Biochemist: The target is 8-oxo-dGTP diphosphatase from Pasteurellaceae: MDKKIIQVAAGIIRNEFGQIYLTQRLEGQDFAQSLEFPGGKVDAGETPEQALKRELEEEIGIVALNAELYERFQFEYPTKIISFFFYLVNEWIGEPFGREGQEGFWVEQHALDAGQFPPANAKLIHRLLNETHNFI

The starting antibody Fv, numbered sequentially along each chain, is: VH: EVQLVQSGAEVKKPGSSVKVSCKASGGIFSHSIISWVRQAPGQGLEWMGGILIIYDRTNYAQKFQGRVTITADESTSTAYMELSSLRSEDTAVYYCARLGPGRRSPGTISWGQGTLVTVSS VL: NFMLTQPHSVSESPGKTVTISCTRSSGFISDMAVYWYQQRPGSAPTTVIYRDKYRPSGVPDRFSGSIDSSSNSASLTISGLKTEDEADYYCQSQGNDIIYRVFGGGTKLTVL

Folding the sequences together gives this model.
């Protein structure tokens, strides 16, 4: 049986202060709410980078000027496989905010906590935490 | 170190049009939003509209919709604001303002020196 | 889009501290970064605070910005007032579209 493969592009939006922009769903289902990198599904006919740029403007109101592939991996769920494309975005136009009702936060890169993210992101968060960071 | 230099003062008759230029130097011109903001004598700053240059996308304040046109010429690093059907209440100083990328610079807005447009018969 | 409301004027003596408020009418003040501009008579505006609290190079550290979510407002605070601080001050935020800008009505600061 072949599980459905879904491509997702997400942005690591890092400002000049070494902070990363994250969102959080405020759904009333339960308070084990996870922090998320902004992004979404890759639509038919677009590349992951194109999907990232479209989703960033739609979800948080910014126009990315670059997108450097930082991490690519797959994560298997019971009924699907998600193929993640994480892009570093360090230049953009506009000011991020939650355009779709989500809350947004600037979080220090060194203060990221893998326990606040979905399990699929654990290796990504550990990579970000271990990254030598130059505060020029 | 973005600098914005605007065209000189103009005197116009009611019913005519004015086109003010704003030449940018420093930074990457297409990586910015240029806003046009006016200030009538003794009044506050009033946003008229702006252009996201990289996508040639504009938005205008409702008050000026249909009378204002904002354009940019990447080859000369110059933005333009044209206001038509001028009235005496359009007498104001017209400023351009540039917002650059959000990461590399302090993220400040640079202002042009202003262009006085006087509308009188 | 929302409105930003500022007091029409404020005054204070040299050496003292003044705070100029900027209250957002709908949505949350924390949704968008707030910029503050100083305009001296006859001059173009200049930026004194960007992104809520940061100072551009050359702006004295006696200028500070803050956000108060409980009152849905931003504030510009000027300590150690000097006579050259006498000017009009405007707050500004991005609107609901990346291009749209919302300006406060402006506050005339008089230094007595």
């Amino acid at each position: 049986m072949d599980k459905k493969i879904i491509q997702v592009a997400a942005g690591i939006i890092r400002n000049e202060f070494g902070q990363i922009y994250l969102t959080q769903r405020l759904e009333g289902q339960d308070f084990a709410q996870s922090l998320e990198f902004p992004g979404g599904k890759v639509d038919a006919g677009e590349t992951p980078e194109q999907a990232l740029k479209r989703e960033l403007e739609e979800e948080i109101g910014i126009v990315a000027l670059n997108a450097e592939l930082y991490e690519r991996f797959q994560f298997e769920y019971p009924t699907k496989i998600i193929s993640f494309f994480f892009y570093l975005v360090n230049e953009w136009i506009g000011e991020p905010f939650g355009r779709e009702g989500q809350e947004g936060f600037w979080v220090e890169q060194h203060a990221l906590d893998a326990g606040q993210f979905p399990p699929a992101n654990a290796k990504l968060i550990h990579r970000l935490l271990n990254e030598t960071h130059n505060f020029i | 170190e973005v600098q914005l230099v605007q065209s000189g003062a103009e005197v116009k008759k009611p019913g005519s049009s004015v086109k003010v230029s704003c030449k940018a130097s420093g930074g990457i011109f297409s990586h910015s939003i240029i806003s046009w903001v006016r200030q009538a004598p003794g009044q506050g700053l009033e946003w008229m509209g702006g252009i996201l240059i990289i996508y040639d996308r504009t938005n205008y304040a409702q008050k000026f919709q249909g009378r204002v046109t904002i354009t940019a010429d990447e080859s000369t690093s110059t933005a333009y604001m044209e206001l038509s059907s001028l009235r005496s209440e359009d007498t104001a100083v017209y400023y351009c303002a540039r917002l650059g990328p959000g990461r590399r610079s302090p993220g400040t807005i640079s202002w042009g020196q202003g262009t006085l447009v006087t509308v009188s018969s | 889009n929302f409105m930003l409301t500022q007091p029409h004027s404020v005054s204070e003596s040299p050496g003292k501290t003044v705070t100029i408020s900027c209250t957002r009418s709908s949505g949350f003040i924390s949704d968008m970064a707030v910029y503050w501009y100083q305009q001296r008579p006859g001059s173009a505006p200049t930026t004194v605070i960007y992104r809520d609290k940061y100072r551009p190079s050359g702006v004295p550290d006696r200028f500070s910005g803050s956000i108060d979510s409980s009152s849905n407002s931003a504030s510009l605070t000027i300590s150690g007032l000097k006579t050259e601080d006498e000017a009009d001050y405007y707050c500004q935020s991005q609107g609901n579209d990346i291009i749209y800008r919302v300006f406060g009505g402006g506050t005339k600061l008089t230094v007595l």

Structural biologist: All structures and outcomes here are predictions from models, untested by experiment.

Biochemist: What comes of the first step, VL F28K with VL I98M?

Structural biologist: It gives a better predicted binder, which becomes the current lead. VL Lys28 forms a salt bridge with target Glu103, where phenylalanine had no steady partner. VL Met98 keeps isoleucine's contacts with target Val63 and Ile93 but drops Ile62 and Gly94, so the new charge pair seems the likelier help.

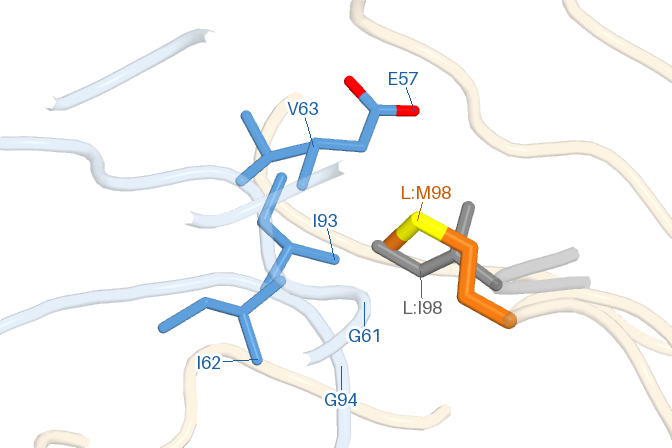
VL I98M near target Val63 and Ile93, with the old side chain gray, the new one orange and target residues blue. In every panel, a dashed line is a polar contact in that particular model; a bond that most other predictions lack is treated as absent in the text.

Biochemist: And VH I33L and G102S with VL R51K?

Structural biologist: That is a poorer predicted binder. VH Ser102 adds hydrogen bonds to target Gly94 and Glu95, and VL Lys51 preserves the salt bridge to Glu95. However, VH Leu33 nearly loses target Ile93, which may outweigh those additions.

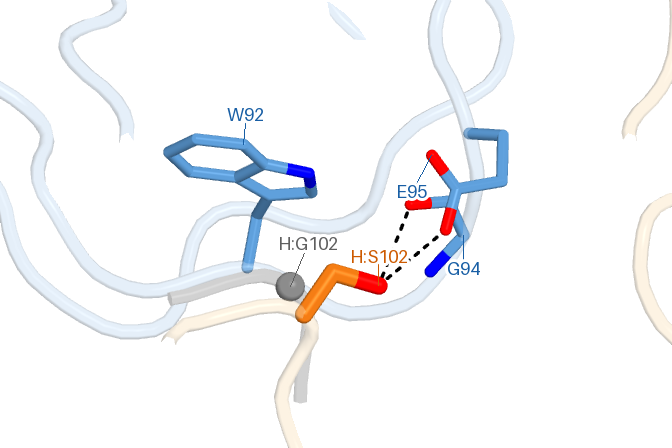
VH G102S beside target Trp92, Gly94 and Glu95.

Biochemist: What about VL D31R and M32F?

Structural biologist: The pair makes a better predicted binder and is carried forward. Where aspartate only grazed the target, VL Arg31 hydrogen-bonds to the backbone of target Gly98 and rests against Gly101. VL Phe32 takes over methionine's contact with target Phe97, plausibly a favorable aromatic pairing.

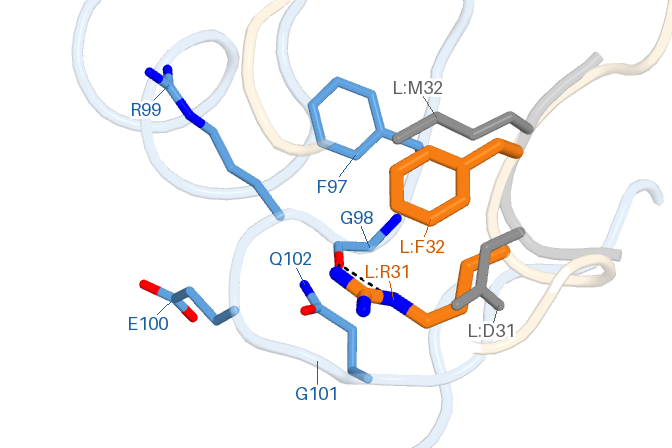
VL D31R and M32F near target Phe97, Gly98 and Gly101.

Biochemist: How does VH S105T fare with VL Y54F and G95R?

Structural biologist: Predicted binding is about unchanged, so the current lead stays. VH Thr105 loses a backbone hydrogen bond to target Glu16. Lacking the hydroxyl, VL Phe54 trades a bond to target Gln19 and contact with Phe17 for packing against Gln19 and Trp106. VL Arg95, like glycine, hardly reaches the target.

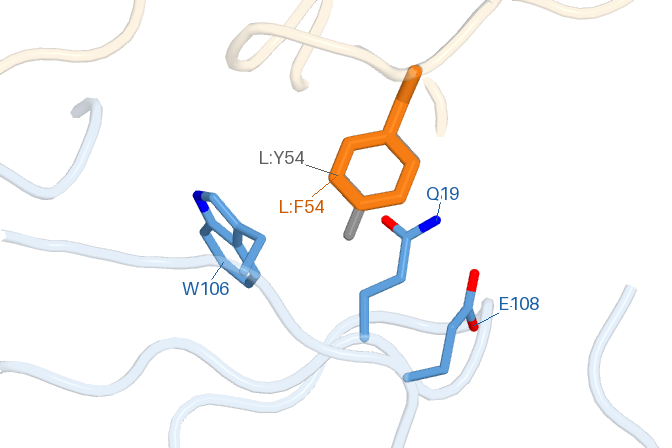
VL Y54F near target Gln19 and Trp106, with the old binder overlaid on the new pose.

Biochemist: And VH S32F and R103V with VL R31S?

Structural biologist: This step yields a poorer predicted binder. VH Val103 keeps only target Trp92 among arginine's partners, losing Asn15, Glu16 and Asn90. The short VL Ser31 gives up the bond to target Gly98, and VH Phe32 finds no lasting contact to compensate.

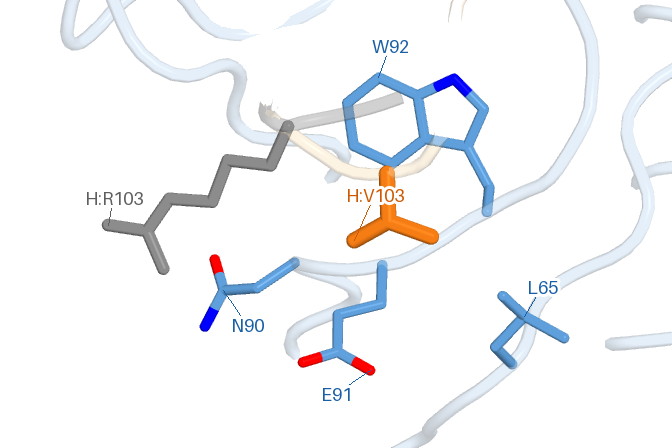
VH R103V near target Asn90 and Trp92, with the old binder overlaid on the new pose.

Biochemist: What happens with VL A33M and Y35K?

Structural biologist: The result is a far poorer predicted binder. VL Lys35 loses tyrosine's hydrogen bond and packing with target Glu95, while VL Met33 reaches target Phe97 as well as Glu95. The pose shifts, perhaps to fit the bulkier methionine, and VH Leu52 and Ile54 leave target Ile93.

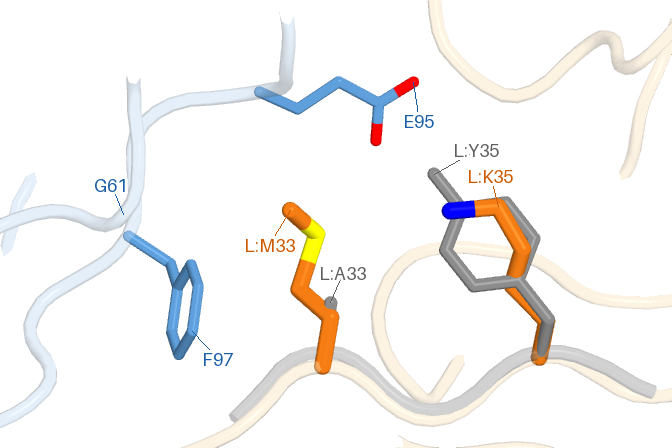
VL A33M and Y35K near target Glu95 and Phe97, with the old binder overlaid on the new pose.

Biochemist: And VL R51S with VL N96R?

Structural biologist: They make a poorer predicted binder. VL Ser51 offers only a hydrogen bond to target Glu95, where arginine formed salt bridges with Glu16 and Glu95. VL Arg96 leaves target Phe97 and, although bonded to the backbone of target Arg99, brings like charges together. Both replacements look electrostatically unfavorable.

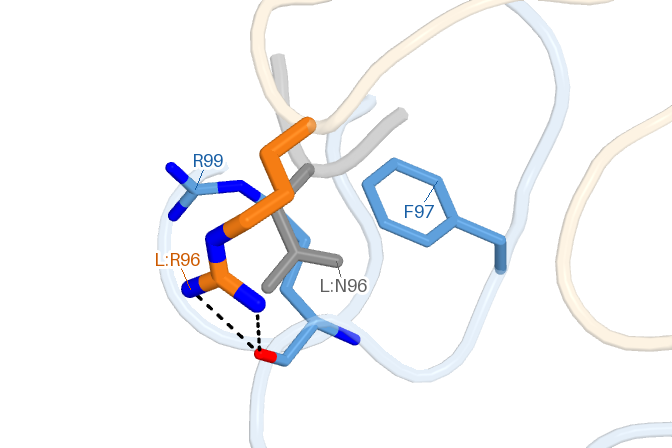
VL N96R beside target Phe97 and Arg99.

Biochemist: What of VH R57N with VL N96Q?

Structural biologist: This too is a poorer predicted binder. VH Asn57 forfeits the salt bridge to target Glu57, and a new hydrogen bond there from VH Tyr55 apparently falls short. VL Gln96 retains the backbone bond to target Arg99 but no longer lies against Phe97.

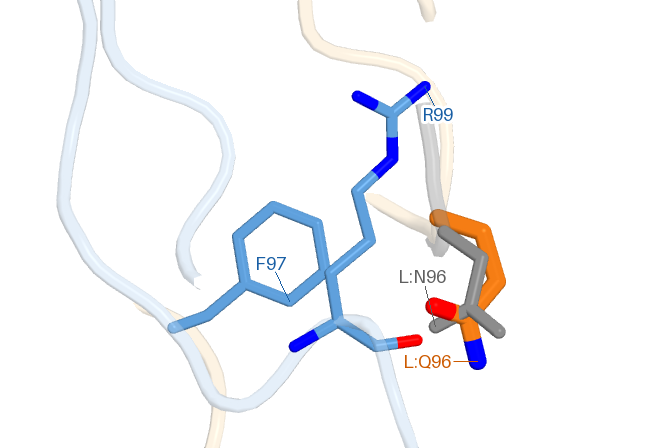
VL N96Q beside target Phe97 and Arg99.

Biochemist: And VL A33P with VL N96D?

Structural biologist: The current lead remains the better predicted binder. VL Pro33 touches target Glu95 as alanine did, but VL Asp96 loses target Phe97, and the salt bridge to target Glu103 disappears. Arginine, glutamine and aspartate all give up that Phe97 contact, suggesting that asparagine fits particularly well.

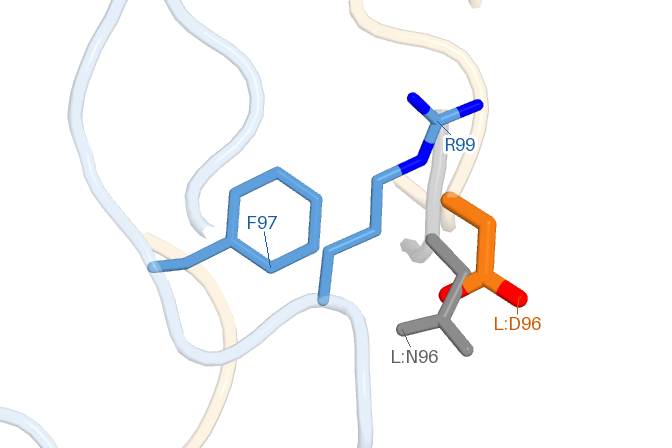
VL N96D beside target Phe97 and Arg99.

Biochemist: How about VH G102E with VL M98F?

Structural biologist: A far poorer predicted binder results. VH Glu102 loses glycine's backbone hydrogen bond with target Trp92 and sits near target Glu95, which probably repels it. VL Phe98 gains target Gly94 but lets go of Ile62 and Ile93.

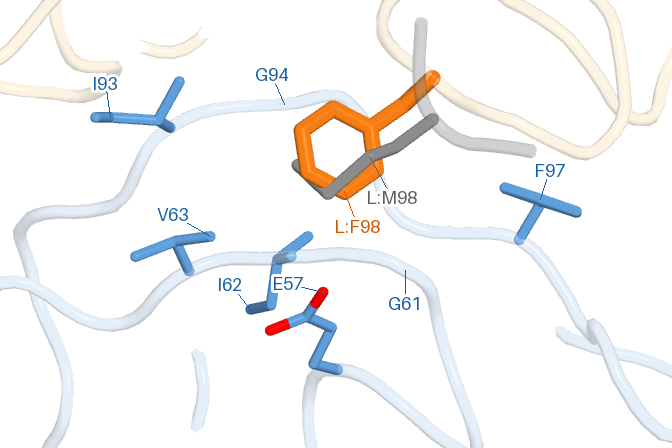
VL M98F among target Gly61, Ile62, Val63, Ile93 and Gly94.

Biochemist: What do VH L99K and R103G do with VL M98I?

Structural biologist: Together they give a better predicted binder, now the current lead. VH Lys99 keeps leucine's contact with target Gly94 and adds a salt bridge to Glu95. VH Gly103 exchanges arginine's side-chain contacts for a backbone bond with target Glu16, and its flexibility may be what lets VH Arg104 engage target Asn90. The restored VL Ile98 touches target Ile62 and Gly94, a smaller patch than methionine covered.

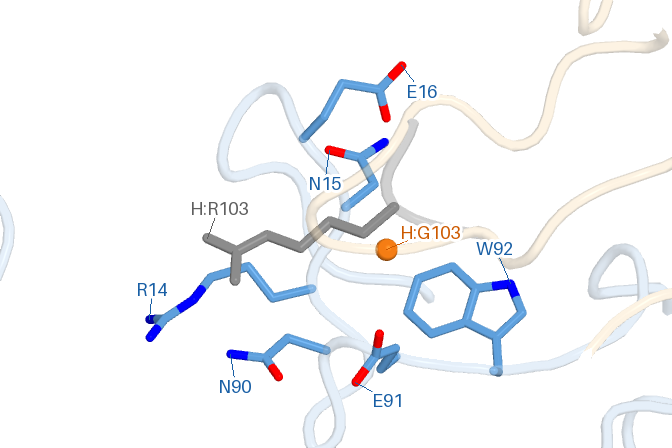
VH R103G near target Glu16, Asn90 and Trp92.

Biochemist: And VH G103L with VL Y35N?

Structural biologist: That variant is a far poorer predicted binder. VH Leu103 leans on target Asn15, Glu16 and Asn90 but loses the backbone bond, while VH Arg104 detaches from Asn90. VL Asn35 also drops the hydrogen bond to target Glu95, so either replacement could be responsible.

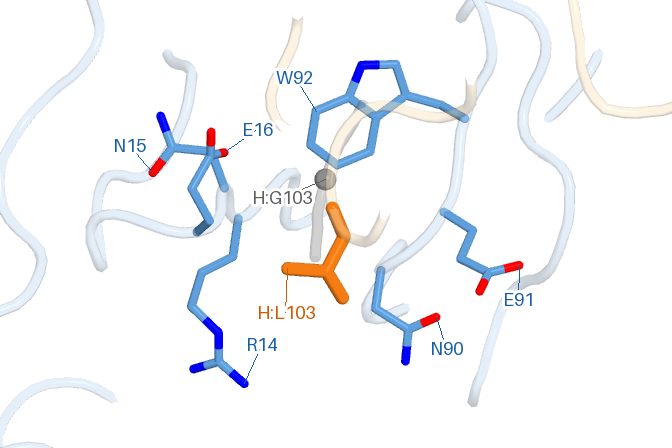
VH G103L near target Asn15, Glu16 and Asn90.

Biochemist: What about VH G102Q and R104K?

Structural biologist: It is a comparable predicted binder, and neither replacement is kept. VH Gln102 preserves the backbone bond with target Trp92 and adds a hydrogen bond to Glu95. VH Lys104 loses the salt bridge to target Glu91, though new hydrogen bonds to that residue may compensate.

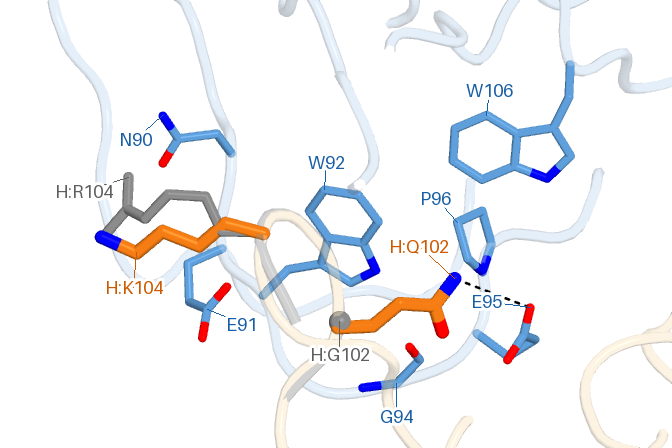
VH R104K and G102Q near target Asn90, Glu91, Trp92 and Glu95.

Biochemist: And VH I54M and G102F with VL Y54F?

Structural biologist: This combination is a poorer predicted binder. VH Met54 moves from target Ile93 to Leu65, and VL Phe54 loses target Phe17 and Gln19. VH Phe102 keeps its backbone bond but covers target Gly94 and Glu95, apparently displacing the packing of VH Lys99.

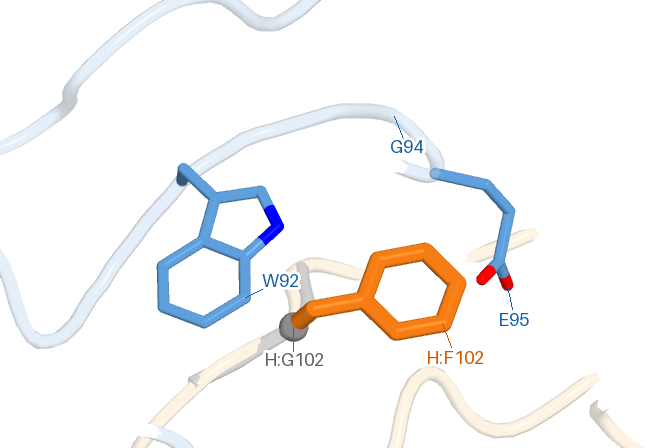
VH G102F beside target Trp92, Gly94 and Glu95.

Biochemist: How do VL S30P, R31K and Y35L fare?

Structural biologist: Predicted binding stays about level, and the current lead stands. VL Pro30 removes only a glancing contact, and VL Lys31 maintains the bond to target Gly98. VL Leu35 loses the hydrogen bond to target Glu95, so that bond seems dispensable. Hydrophobic bulk may matter more there, though the contacts don't settle it.

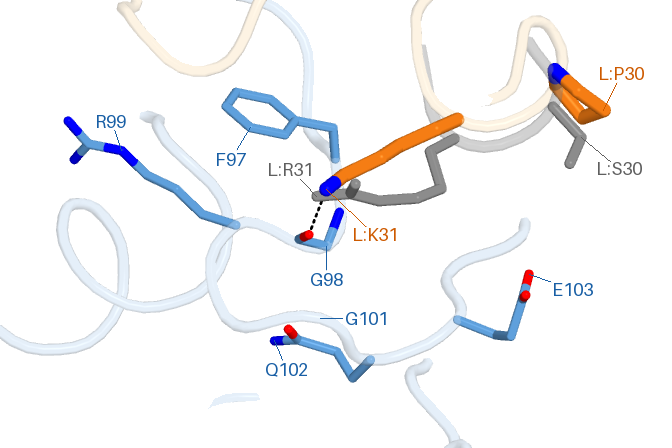
VL R31K and S30P near target Phe97, Gly98 and Glu103.

Biochemist: And VH G103S with VL Y54E?

Structural biologist: They produce a far poorer predicted binder. VH Ser103 keeps the bond to target Glu16 and adds one to Asn90, but VH Arg104 loses its own bonds there. VL Glu54 abandons target Phe17 and Gln19, and its charge may suit this acidic region badly.

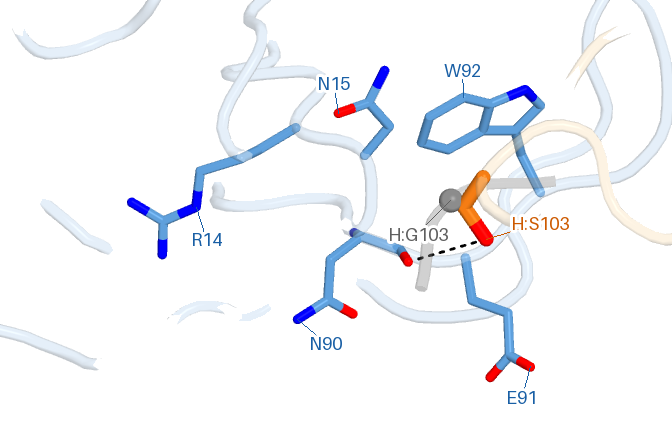
VH G103S near target Asn90 and Trp92.

Biochemist: Which design is best overall?

Structural biologist: The one carrying VH L99K and R103G with VL F28K, D31R and M32F, a far better predicted binder than the start: VH: EVQLVQSGAEVKKPGSSVKVSCKASGGIFSHSIISWVRQAPGQGLEWMGGILIIYDRTNYAQKFQGRVTITADESTSTAYMELSSLRSEDTAVYYCARKGPGGRSPGTISWGQGTLVTVSS VL: NFMLTQPHSVSESPGKTVTISCTRSSGKISRFAVYWYQQRPGSAPTTVIYRDKYRPSGVPDRFSGSIDSSSNSASLTISGLKTEDEADYYCQSQGNDIIYRVFGGGTKLTVL

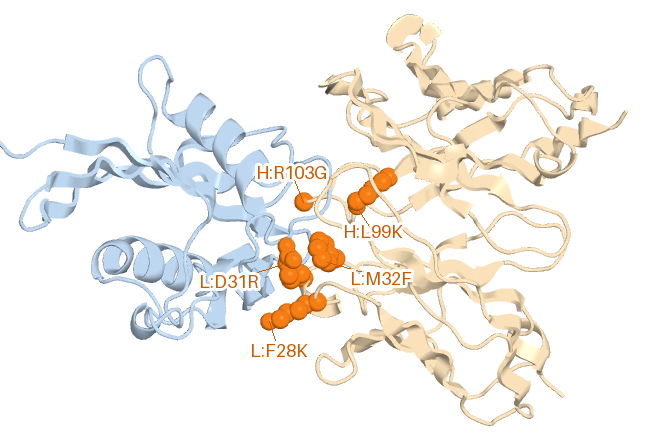
The final complex, with the target pale blue, the binder pale orange and side chains that differ from the start as orange spheres.

Biochemist: So what does this target want from a binder?

Structural biologist: The predictions favor positive side chains facing its glutamates: VH Arg57 at Glu57, VH Lys99 at Glu95, VH Arg104 at Glu91, VL Arg51 at Glu16 and Glu95, and VL Lys28 at Glu103. They also favor aliphatic VH Ile33, Leu52 and Ile54 around target Ile93, VL Phe32 and Asn96 against target Phe97, and a long basic residue at VL 31 reaching target Gly98. Glycines at VH 102 and 103 suit backbone pairing with target Trp92 and Glu16, although glutamine appears tolerated at VH 102. Tyrosine suits VL 35 and 54, with leucine apparently acceptable at VL 35.

The largest predicted losses accompany glutamate at VH 102 or VL 54, leucine or serine at VH 103, lysine or asparagine at VL 35, methionine at VL 33 and phenylalanine at VL 98. Those look best avoided, but since replacements always come in groups, each individual preference is an inference.